User: The target is a DUF4476 domain-containing protein from Dysgonomonas.

Target sequence: MNFYKRIVTLSIVLIVYVNFAYCQSKSEIEDLLIEVSKVPDSKDIIKNQSALKISDYHDEALNILPDFFTDDTKTNVYSKCLKRKLTKGELAIILCDRIEIIPYFELINMQNFTLLFCKDNPNFVEPYLDIIKKQSPAKFRDKYVQWLHSDKRSSTKIYNY

Starting minibinder sequence: NLEPNQMLIEINIYIEPDGSKVAEIFDAEDGKLLITFTQAPDGKVTGEVAAPERLNDEIIDSLERIARSLFKSGVIEKMAAQQ

Predicted complex (target, then binder):
Amino acid sequence: MNFYKRIVTLSIVLIVYVNFAYCQSKSEIEDLLIEVSKVPDSKDIIKNQSALKISDYHDEALNILPDFFTDDTKTNVYSKCLKRKLTKGELAIILCDRIEIIPYFELINMQNFTLLFCKDNPNFVEPYLDIIKKQSPAKFRDKYVQWLHSDKRSSTKIYNY
Amino acid sequence: NLEPNQMLIEINIYIEPDGSKVAEIFDAEDGKLLITFTQAPDGKVTGEVAAPERLNDEIIDSLERIARSLFKSGVIEKMAAQQ
């Protein structure tokens, strides 16, 4: 009698614990993203301590950050490349790209290989943000998540030594 | 018109007979080759600077990330298959 009740009880506790731990991680990533949103110049995102902390979550951050891609809340982060303030969603895209380079040419509808390039900005993704906004941030998020979990990503994932 | 911190680039991509992926990056204003990135079949990426007078380390690093994004895409393989 007590053996089966103990197994069921332990299973319920484990399920609750796992869900609580996931919610804590998502909440921490969101708080860090809010701190990144206070950086005044987008070129300085890669040096920001909160951005570095998000990067330390690696794959966990890549599974959480896409939930924010569609958040169009304007931040104080100014992009000299785009001559405008970035949205919270655009910061999340930049942070994903800093963790693992995004295959933009597969994920967005590009007609040719002529690109605007911003010479004094380490975030090469910034010229693509207007294309993503025009085409649909929700569509980009869906393609990104599909790619993130694809067999193709597993076979093409390359770590710099 | 372009701002002083901007440039328009054009990228030519192809696969060499040994399976290496190549991205040639040009200044679109005058067609000058800036840099060529090659990804070997084992995944290692190297760059050969063609126009050092137009580049610095920060620009080269950013162009390398563009090339790596291209190499991660299936676009090169799709273009080769259309032949």
């Amino acid at each position: 009698m007590n053996f089966y009740k103990r197994i069921v009880t332990l299973s319920i506790v484990l399920i609750v614990y796992v869900n609580f731990a996931y919610c804590q991680s998502k909440s921490e990533i969101e708080d860090l993203l809010i701190e990144v949103s206070k950086v005044p110049d987008s070129k300085d995102i890669i040096k920001n301590q909160s951005a570095l902390k998000i990067s330390d979550y690696h794959d966990e951050a890549l599974n959480i950050l896409p939930d924010f891609f569609t958040d169009d809340t304007k931040t104080n982060v100014y992009s000299k490349c785009l001559k405008r303030k970035l949205t919270k969603g655009e910061l999340a895209i930049i942070l994903c790209d800093r963790i693992e380079i995004i295959p933009y040419f597969e994920l967005i509808n590009m007609q040719n290989f002529t690109l605007l390039f911003c010479k004094d900005n380490p975030n090469f993704v910034e010229p693509y943000l207007d294309i993503i906004k025009k085409q649909s941030p929700a569509k980009f998020r869906d393609k990104y998540v599909q790619w993130l979990h694809s067999d193709k990503r597993s076979s093409t994932k390359i770590y710099n030594y | 018109n372009l701002e002083p911190n901007q440039m328009l680039i054009e990228i030519n991509i192809y696969i060499e007979p040994d399976g290496s992926k190549v991205a040639e990056i040009f200044d679109a204003e005058d067609g000058k080759l800036l840099i060529t990135f090659t990804q070997a079949p084992d995944g290692k990426v190297t760059g050969e600077v063609a126009a050092p007078e137009r580049l610095n380390d920060e620009i080269i690093d950013s162009l390398e990330r563009i090339a790596r994004s291209l190499f991660k895409s299936g676009v090169i393989e799709k273009m080769a298959a259309q032949q």

Expert: All structures and binding effects discussed here are computed rather than measured.

User: Ser73, in the binder's first helix, rests against the target's Phe105 and Glu106 and hydrogen-bonds to the Glu106 backbone. Should S73N go into the affinity-maturation round?

Expert: No; it is predicted to undermine binding severely. Asn73 gives up those contacts for the target's Pro103 and Thr156, and the binder's Ser69 and Lys72 lose hydrogen bonds to the target's backbone. The larger side chain probably unsettles this stretch of helix. The starting design remains the incumbent, the best so far.

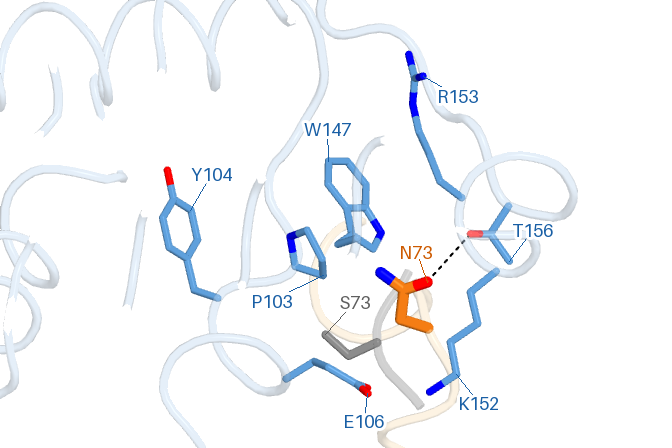
S73N near the target's Pro103, Glu106 and Thr156, with the old side chain gray, the new one orange and target residues blue. The close-ups each come from a single predicted structure, whose polar contacts are dashed; some don't hold up in repeat predictions, and the text doesn't count them.

User: The binder's Ser69, a turn earlier, hydrogen-bonds to the target's backbone at Ile102 and Tyr104 and touches Phe124. Sort S69I into one of three bins: stronger binder, weaker binder, or no change.

Expert: A much weaker binder, by prediction. The variant has no reliable modelled pose, so its contacts are unknown. Isoleucine is bulkier and lacks a hydroxyl, which plausibly suits it poorly to a spot against the target's backbone.

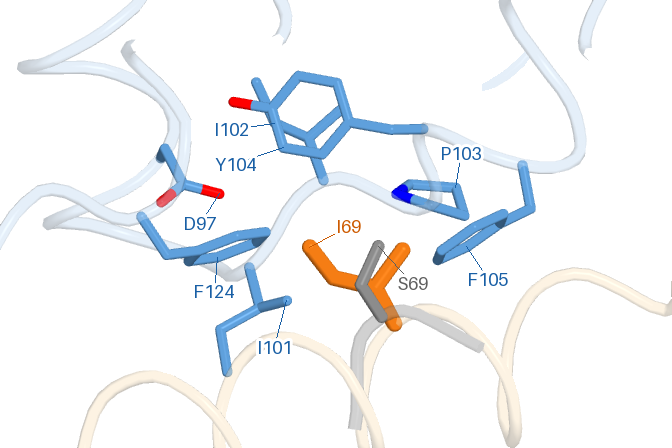
S69I laid onto the earlier design's pose, with the target's Ile102, Tyr104 and Phe124.

User: Ile59, early in that binder helix, lies against the target's Phe117 and Lys119. If I59E were adopted, would it be worth keeping?

Expert: Yes, predicted binding improves, and this variant becomes the incumbent. Glu59 keeps the same partners, while the binder's Val75 gains contact with the target's Phe105. An acid may suit the positive Lys119, but no salt bridge appears and the target's negative Asp120 is close, so the explanation is tentative.

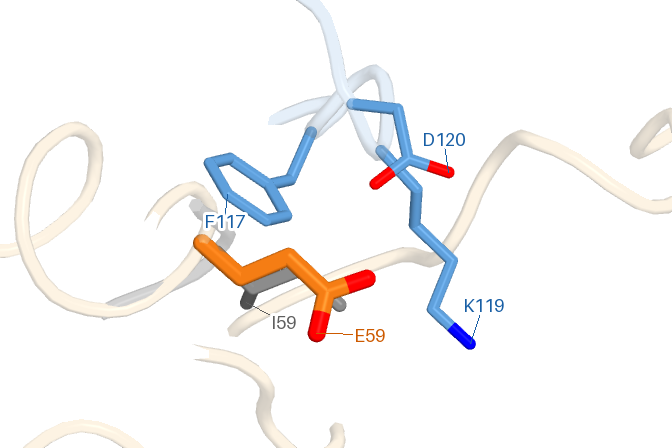
I59E with the target's Phe117, Lys119 and Asp120.

User: Back to the binder's Ser73, which meets the target's Phe105 and Glu106. True or false: S73V makes it a weaker binder.

Expert: True, computed binding is far weaker. Val73 still touches Glu106 but loses the hydrogen bond to its backbone and the contact with Phe105. As with asparagine, the binder's Lys72 lets go of the target's Ile101 backbone. Even a modest branched side chain seems a poor substitute for the small hydroxyl.

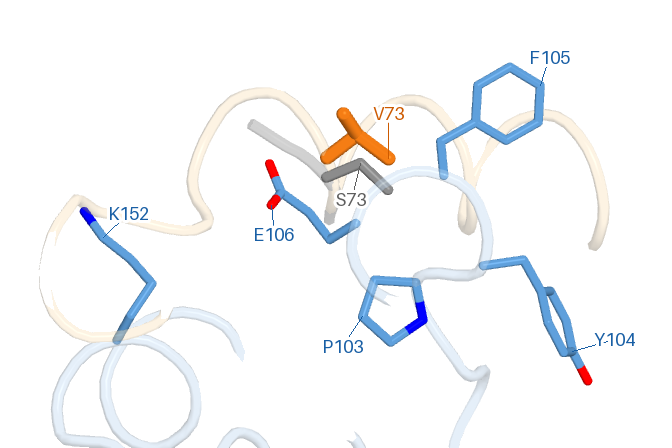
S73V with the target's Phe105, Glu106 and Lys152.

User: Ile13, in the binder's first strand, leans on the target's Phe113. Is binding preserved in the I13P variant?

Expert: Preserved and improved, according to the prediction. Pro13 also leans on Phe113, so the contacts do not explain the gain. Proline's ring might stiffen the binder's backbone helpfully, but that is conjecture. The incumbent now carries I59E/I13P.

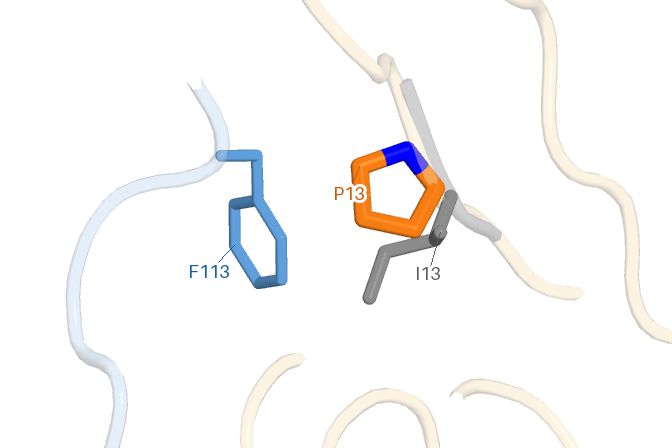
I13P beside the target's Phe113.

User: Leu8, in the same binder strand, touches the target's Thr114. Should L8M go into the maturation round?

Expert: Optional; predicted binding seems unaffected. Met8 stretches along the target's Thr114, Leu115 and Leu116, but the wider reach apparently adds little. The incumbent keeps leucine.

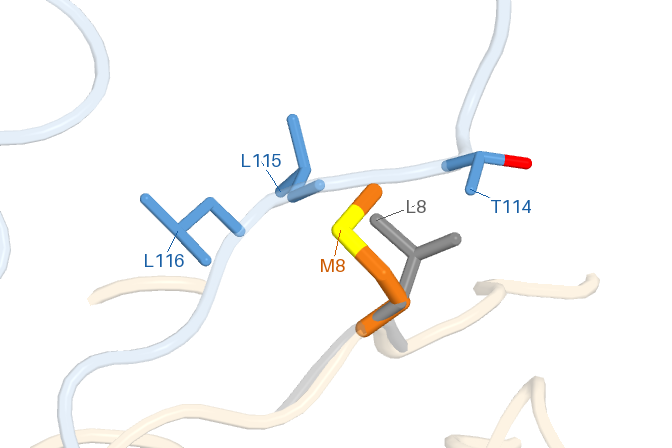
L8M with the target's Thr114, Leu115 and Leu116.

User: The binder's Ile66, in the first helix, sits against the target's Phe105, Phe117 and Phe124. Is I66L a stronger binder, a weaker binder, or no change?

Expert: No change is predicted. Leu66 keeps Phe105 and Phe124 and trades Phe117 for the target's Leu115 and Tyr128. This aromatic patch seems to accept either shape of an equally sized hydrophobic side chain. Ile66 stays.

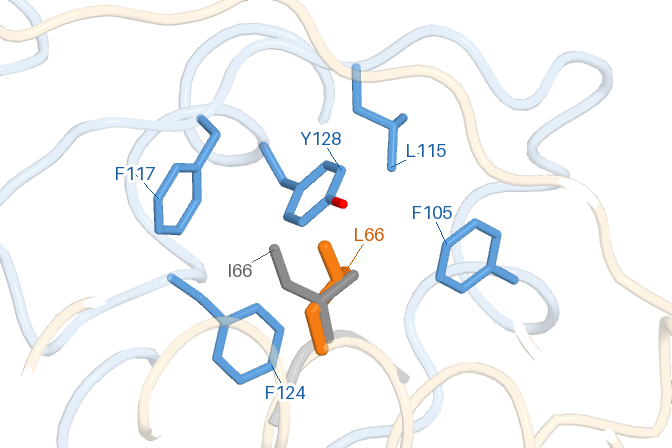
I66L among the target's Phe105, Leu115, Phe117, Phe124 and Tyr128.

User: Consider the binder's Ser69 again, bonded to the target's Ile102 and Tyr104 backbone and touching Phe124. Would S69N be worth keeping?

Expert: No, modelled binding declines sharply. Asn69 retains the hydrogen bonds, yet it leaves Phe124 and presses on the target's Ile101, Pro103 and Phe105. The binder's Arg65 also loses its bond to the target's Asp97 backbone. Hydrogen bonding alone appears insufficient here; as with isoleucine, extra bulk is the likely problem.

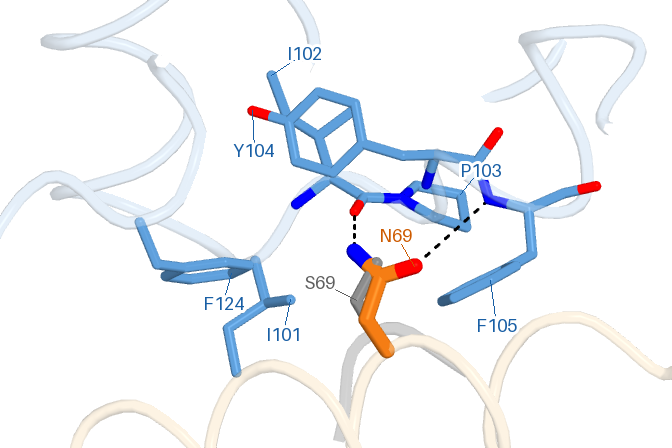
S69N with the target's Ile101 through Phe105 and Phe124.

User: Ile11, in the binder's first strand, pairs backbone to backbone with the target's Phe113 and touches Leu115. True or false: I11M makes it a weaker binder.

Expert: False; predicted binding barely shifts. Met11 keeps the pairing and Leu115, and its side chain reaches the target's Phe105 and Phe113. Meanwhile the binder's Ile66 loses Phe105, so the hydrophobic contact may simply be redistributed. The incumbent is unchanged.

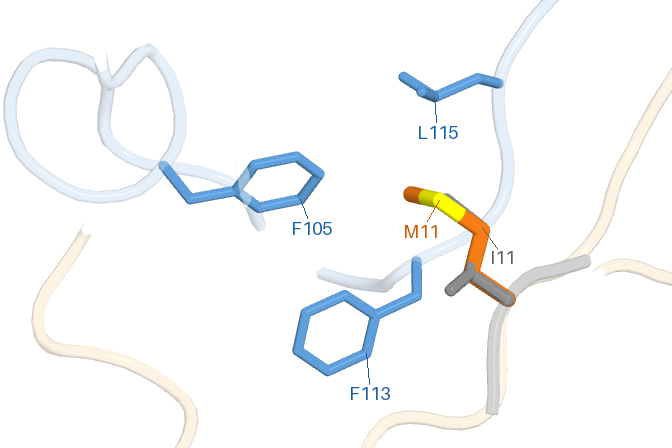
I11M with the target's Phe105, Phe113 and Leu115.

User: Is binding preserved with S69Q, which replaces the binder serine that meets the target's Ile102, Tyr104 and Phe124?

Expert: No, it is predicted to be greatly reduced. Gln69 bonds to the Ile102 backbone and touches the target's Pro103, but loses Tyr104 and Phe124. The binder's Arg65 forfeits its salt bridge to the target's Asp97, and its Ile66 leaves the target's Phe117. Isoleucine, asparagine and glutamine are all larger than serine, which suggests the helix has no room to spare here.

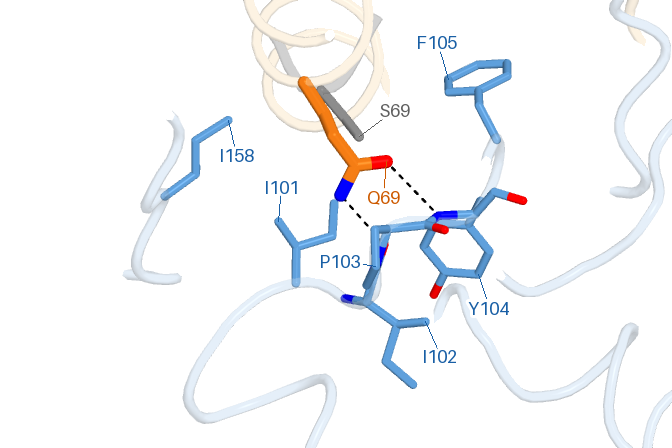
S69Q with the old binder laid onto the new pose, near the target's Ile102, Pro103 and Tyr104.

User: Val75, in the binder's second helix, contacts the target's Phe105 and Phe113. Should V75I go into the maturation round?

Expert: Optional; it makes no clear difference to computed binding. Ile75 holds on to Phe113, though both it and the binder's Ile66 lose Phe105. A slightly larger hydrophobic residue seems tolerated without fitting any better, and valine stays.

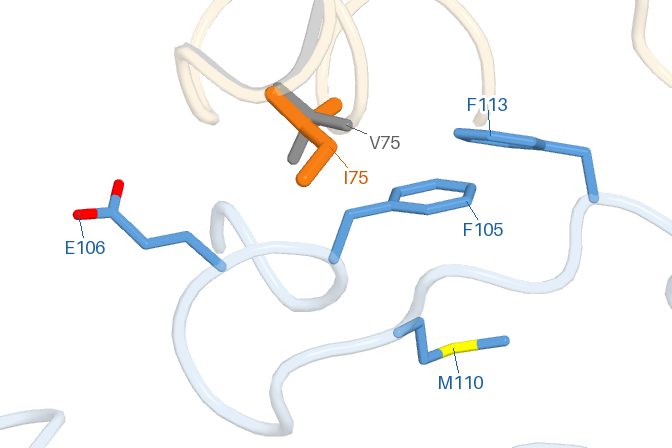
V75I with the target's Phe105 and Phe113.

User: The incumbent's Glu59 lies against the target's Phe117 and Lys119. Which bin does E59D fall into: stronger, weaker, or no change?

Expert: No change in predicted binding. Asp59 keeps those partners, forms a salt bridge with Lys119 and hydrogen-bonds to the target's Asp120 backbone. It also sits near the like charge of Asp120, which may offset the gains. Either acid appears to serve, and Glu59 is retained.

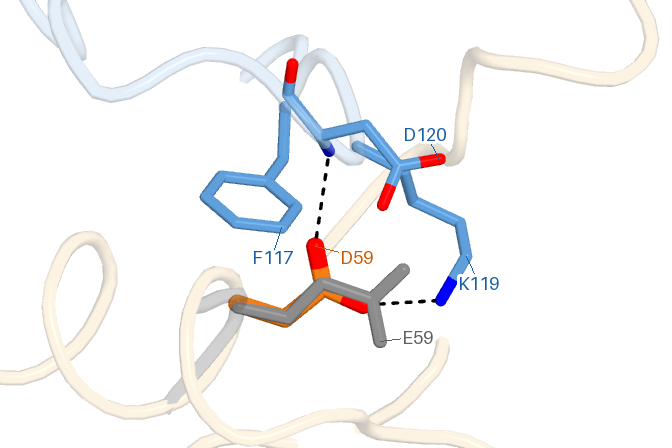
E59D with the target's Phe117, Lys119 and Asp120.

User: Returning to the binder's Leu8, which touches the target's Thr114, would L8F be worth keeping?

Expert: Not especially; modelled binding barely changes. Like methionine, Phe8 spreads over the target's Thr114, Leu115 and Leu116. The position seems to have space for different hydrophobic shapes without rewarding the added contact. Leu8 stays.

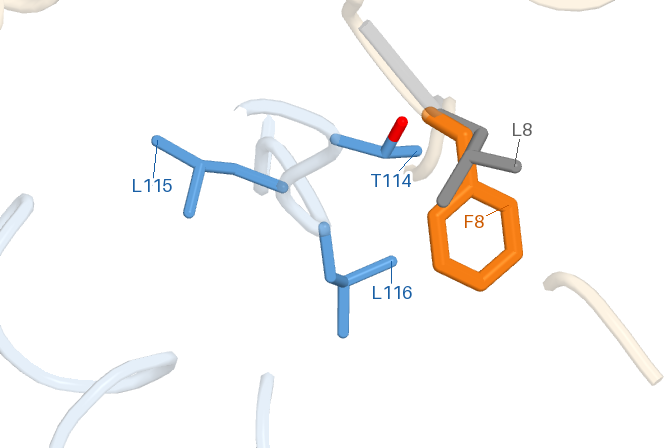
L8F with the target's Thr114, Leu115 and Leu116.

User: Next door, the binder's Ile9 pairs its backbone with the target's Leu115, and its side chain meets Leu115 and Phe117. True or false: I9H makes it a weaker binder.

Expert: True, it is predicted to be much weaker. His9 preserves the backbone pairing and Phe117 but loses side-chain contact with Leu115. Farther off, the binder's Arg65 loses the target's Asp97 salt bridge and Phe124, and new contacts near the binder's N-terminus do not compensate. A flat, polar ring probably fits this hydrophobic spot poorly, disturbing how strand and helix sit together on the target.

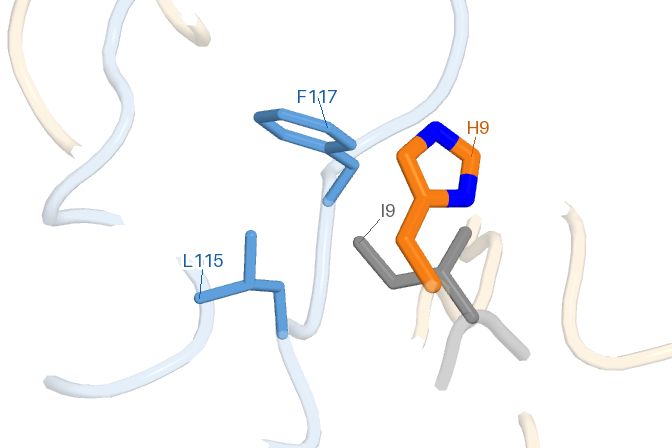
I9H with the target's Leu115 and Phe117.

User: In the incumbent, Ser73 touches the target's Phe105 and Glu106 and bonds to the Glu106 backbone, while its own backbone bonds to the target's Lys152. Is binding preserved in S73L?

Expert: No, the prediction is a steep drop. Leu73 contacts the target's Pro103, Glu106, Trp147 and Lys152, but loses Phe105 and the hydrogen bonds. Once more the binder's Lys72 releases the target's Ile101 backbone. Asparagine and valine show the same pattern, so serine's small size and well-placed hydroxyl probably count for more than added hydrophobic surface.

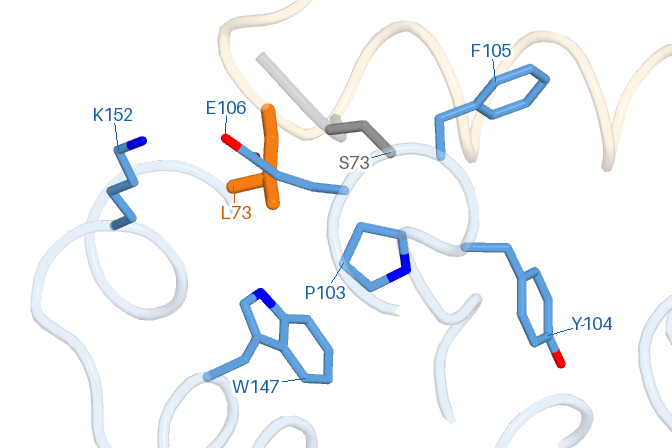
S73L with the target's Pro103, Glu106, Trp147 and Lys152.

User: Pro41, in a binder loop, makes no lasting contact with the target. Should P41W go into the maturation round?

Expert: Optional; binding is expected to stay about the same. Trp41 does not engage the target either, presumably because it is too far away. The incumbent keeps proline.

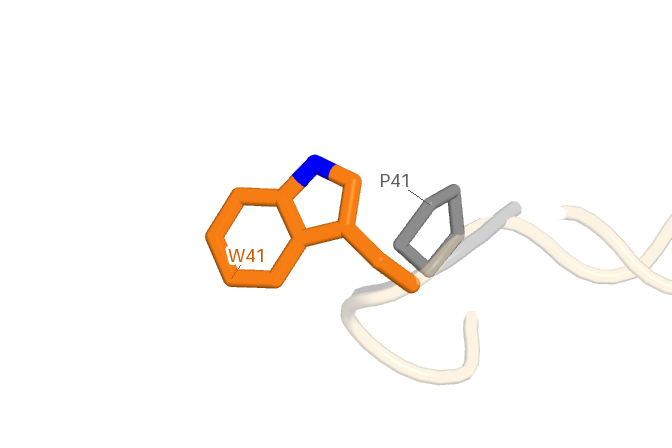
P41W, with no target residue close enough to be drawn.

User: Lys72, in the binder's first helix, forms a salt bridge with the target's Glu100, bonds to the Ile101 backbone and touches Ile101 and Pro103. Its own backbone bonds to the target's Lys152. Is K72L stronger, weaker, or no change?

Expert: No change is predicted. Leu72 lies against the target's Ile101 and Thr156 and keeps the bond to Lys152, but the salt bridge and the bond to Ile101 are gone. Those polar links seem dispensable, or else hydrophobic contact makes up for them. This also suggests that losing the Ile101 bond does not by itself explain the results at binder position 73. Lys72 stays.

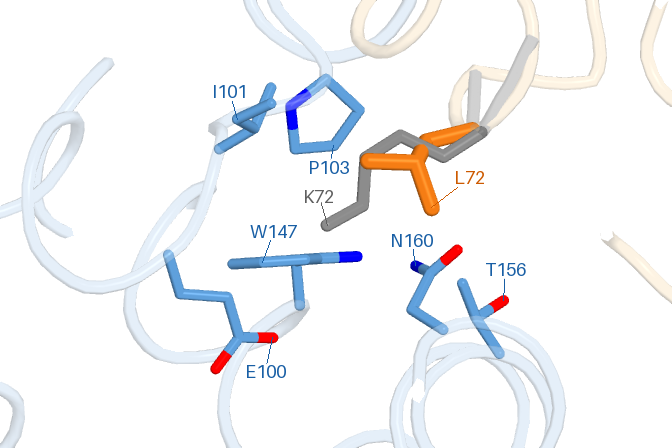
K72L with the target's Glu100, Ile101, Pro103 and Thr156.

User: Which design comes out best overall?

Expert: The I59E/I13P variant, which has a confidently modelled interface and is predicted to bind far better than the starting design.

Final sequence: NLEPNQMLIEINPYIEPDGSKVAEIFDAEDGKLLITFTQAPDGKVTGEVAAPERLNDEEIDSLERIARSLFKSGVIEKMAAQQ

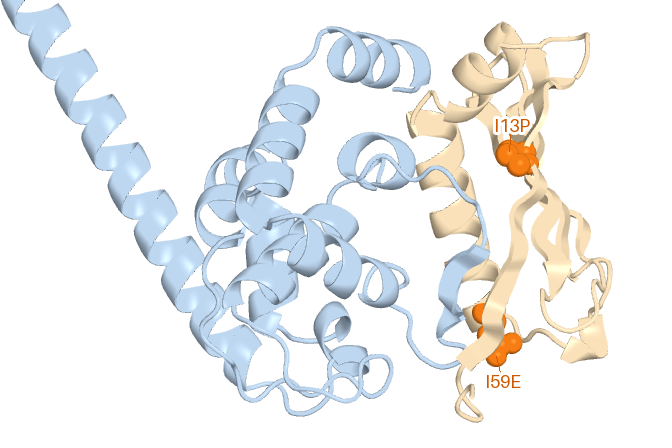
The whole final complex, with the target pale blue, the binder pale orange and the side chains changed by I59E/I13P as orange spheres.

User: What does this target want from a binder?

Expert: The predictions favor a strand and a helix working together. The binder's Met7, Ile9 and Ile11 pair their backbones with the target's Phe117, Leu115 and Phe113, while its first helix covers the neighboring aromatic patch.

Binder position 9 favors hydrophobic isoleucine over polar histidine. Positions 11, 66 and 75 also meet hydrophobic surface and tolerate the conservative swaps tried. The binder's Leu63, Leu70 and Met79 contact the target's phenylalanines, and its Arg65 forms a salt bridge with the target's Asp97, though these positions are untested.

Serine is strongly favored at binder positions 69 and 73, where a small hydroxyl can reach the target's backbone. The predicted gains come from proline at 13, against the target's Phe113, and an acid at 59, beside its Lys119. Position 72 accepts lysine or leucine, and extra bulk at 8 or 41 brings no clear benefit. Above all, the predictions favor avoiding histidine at 9 and larger side chains at 69 and 73, whether polar or hydrophobic.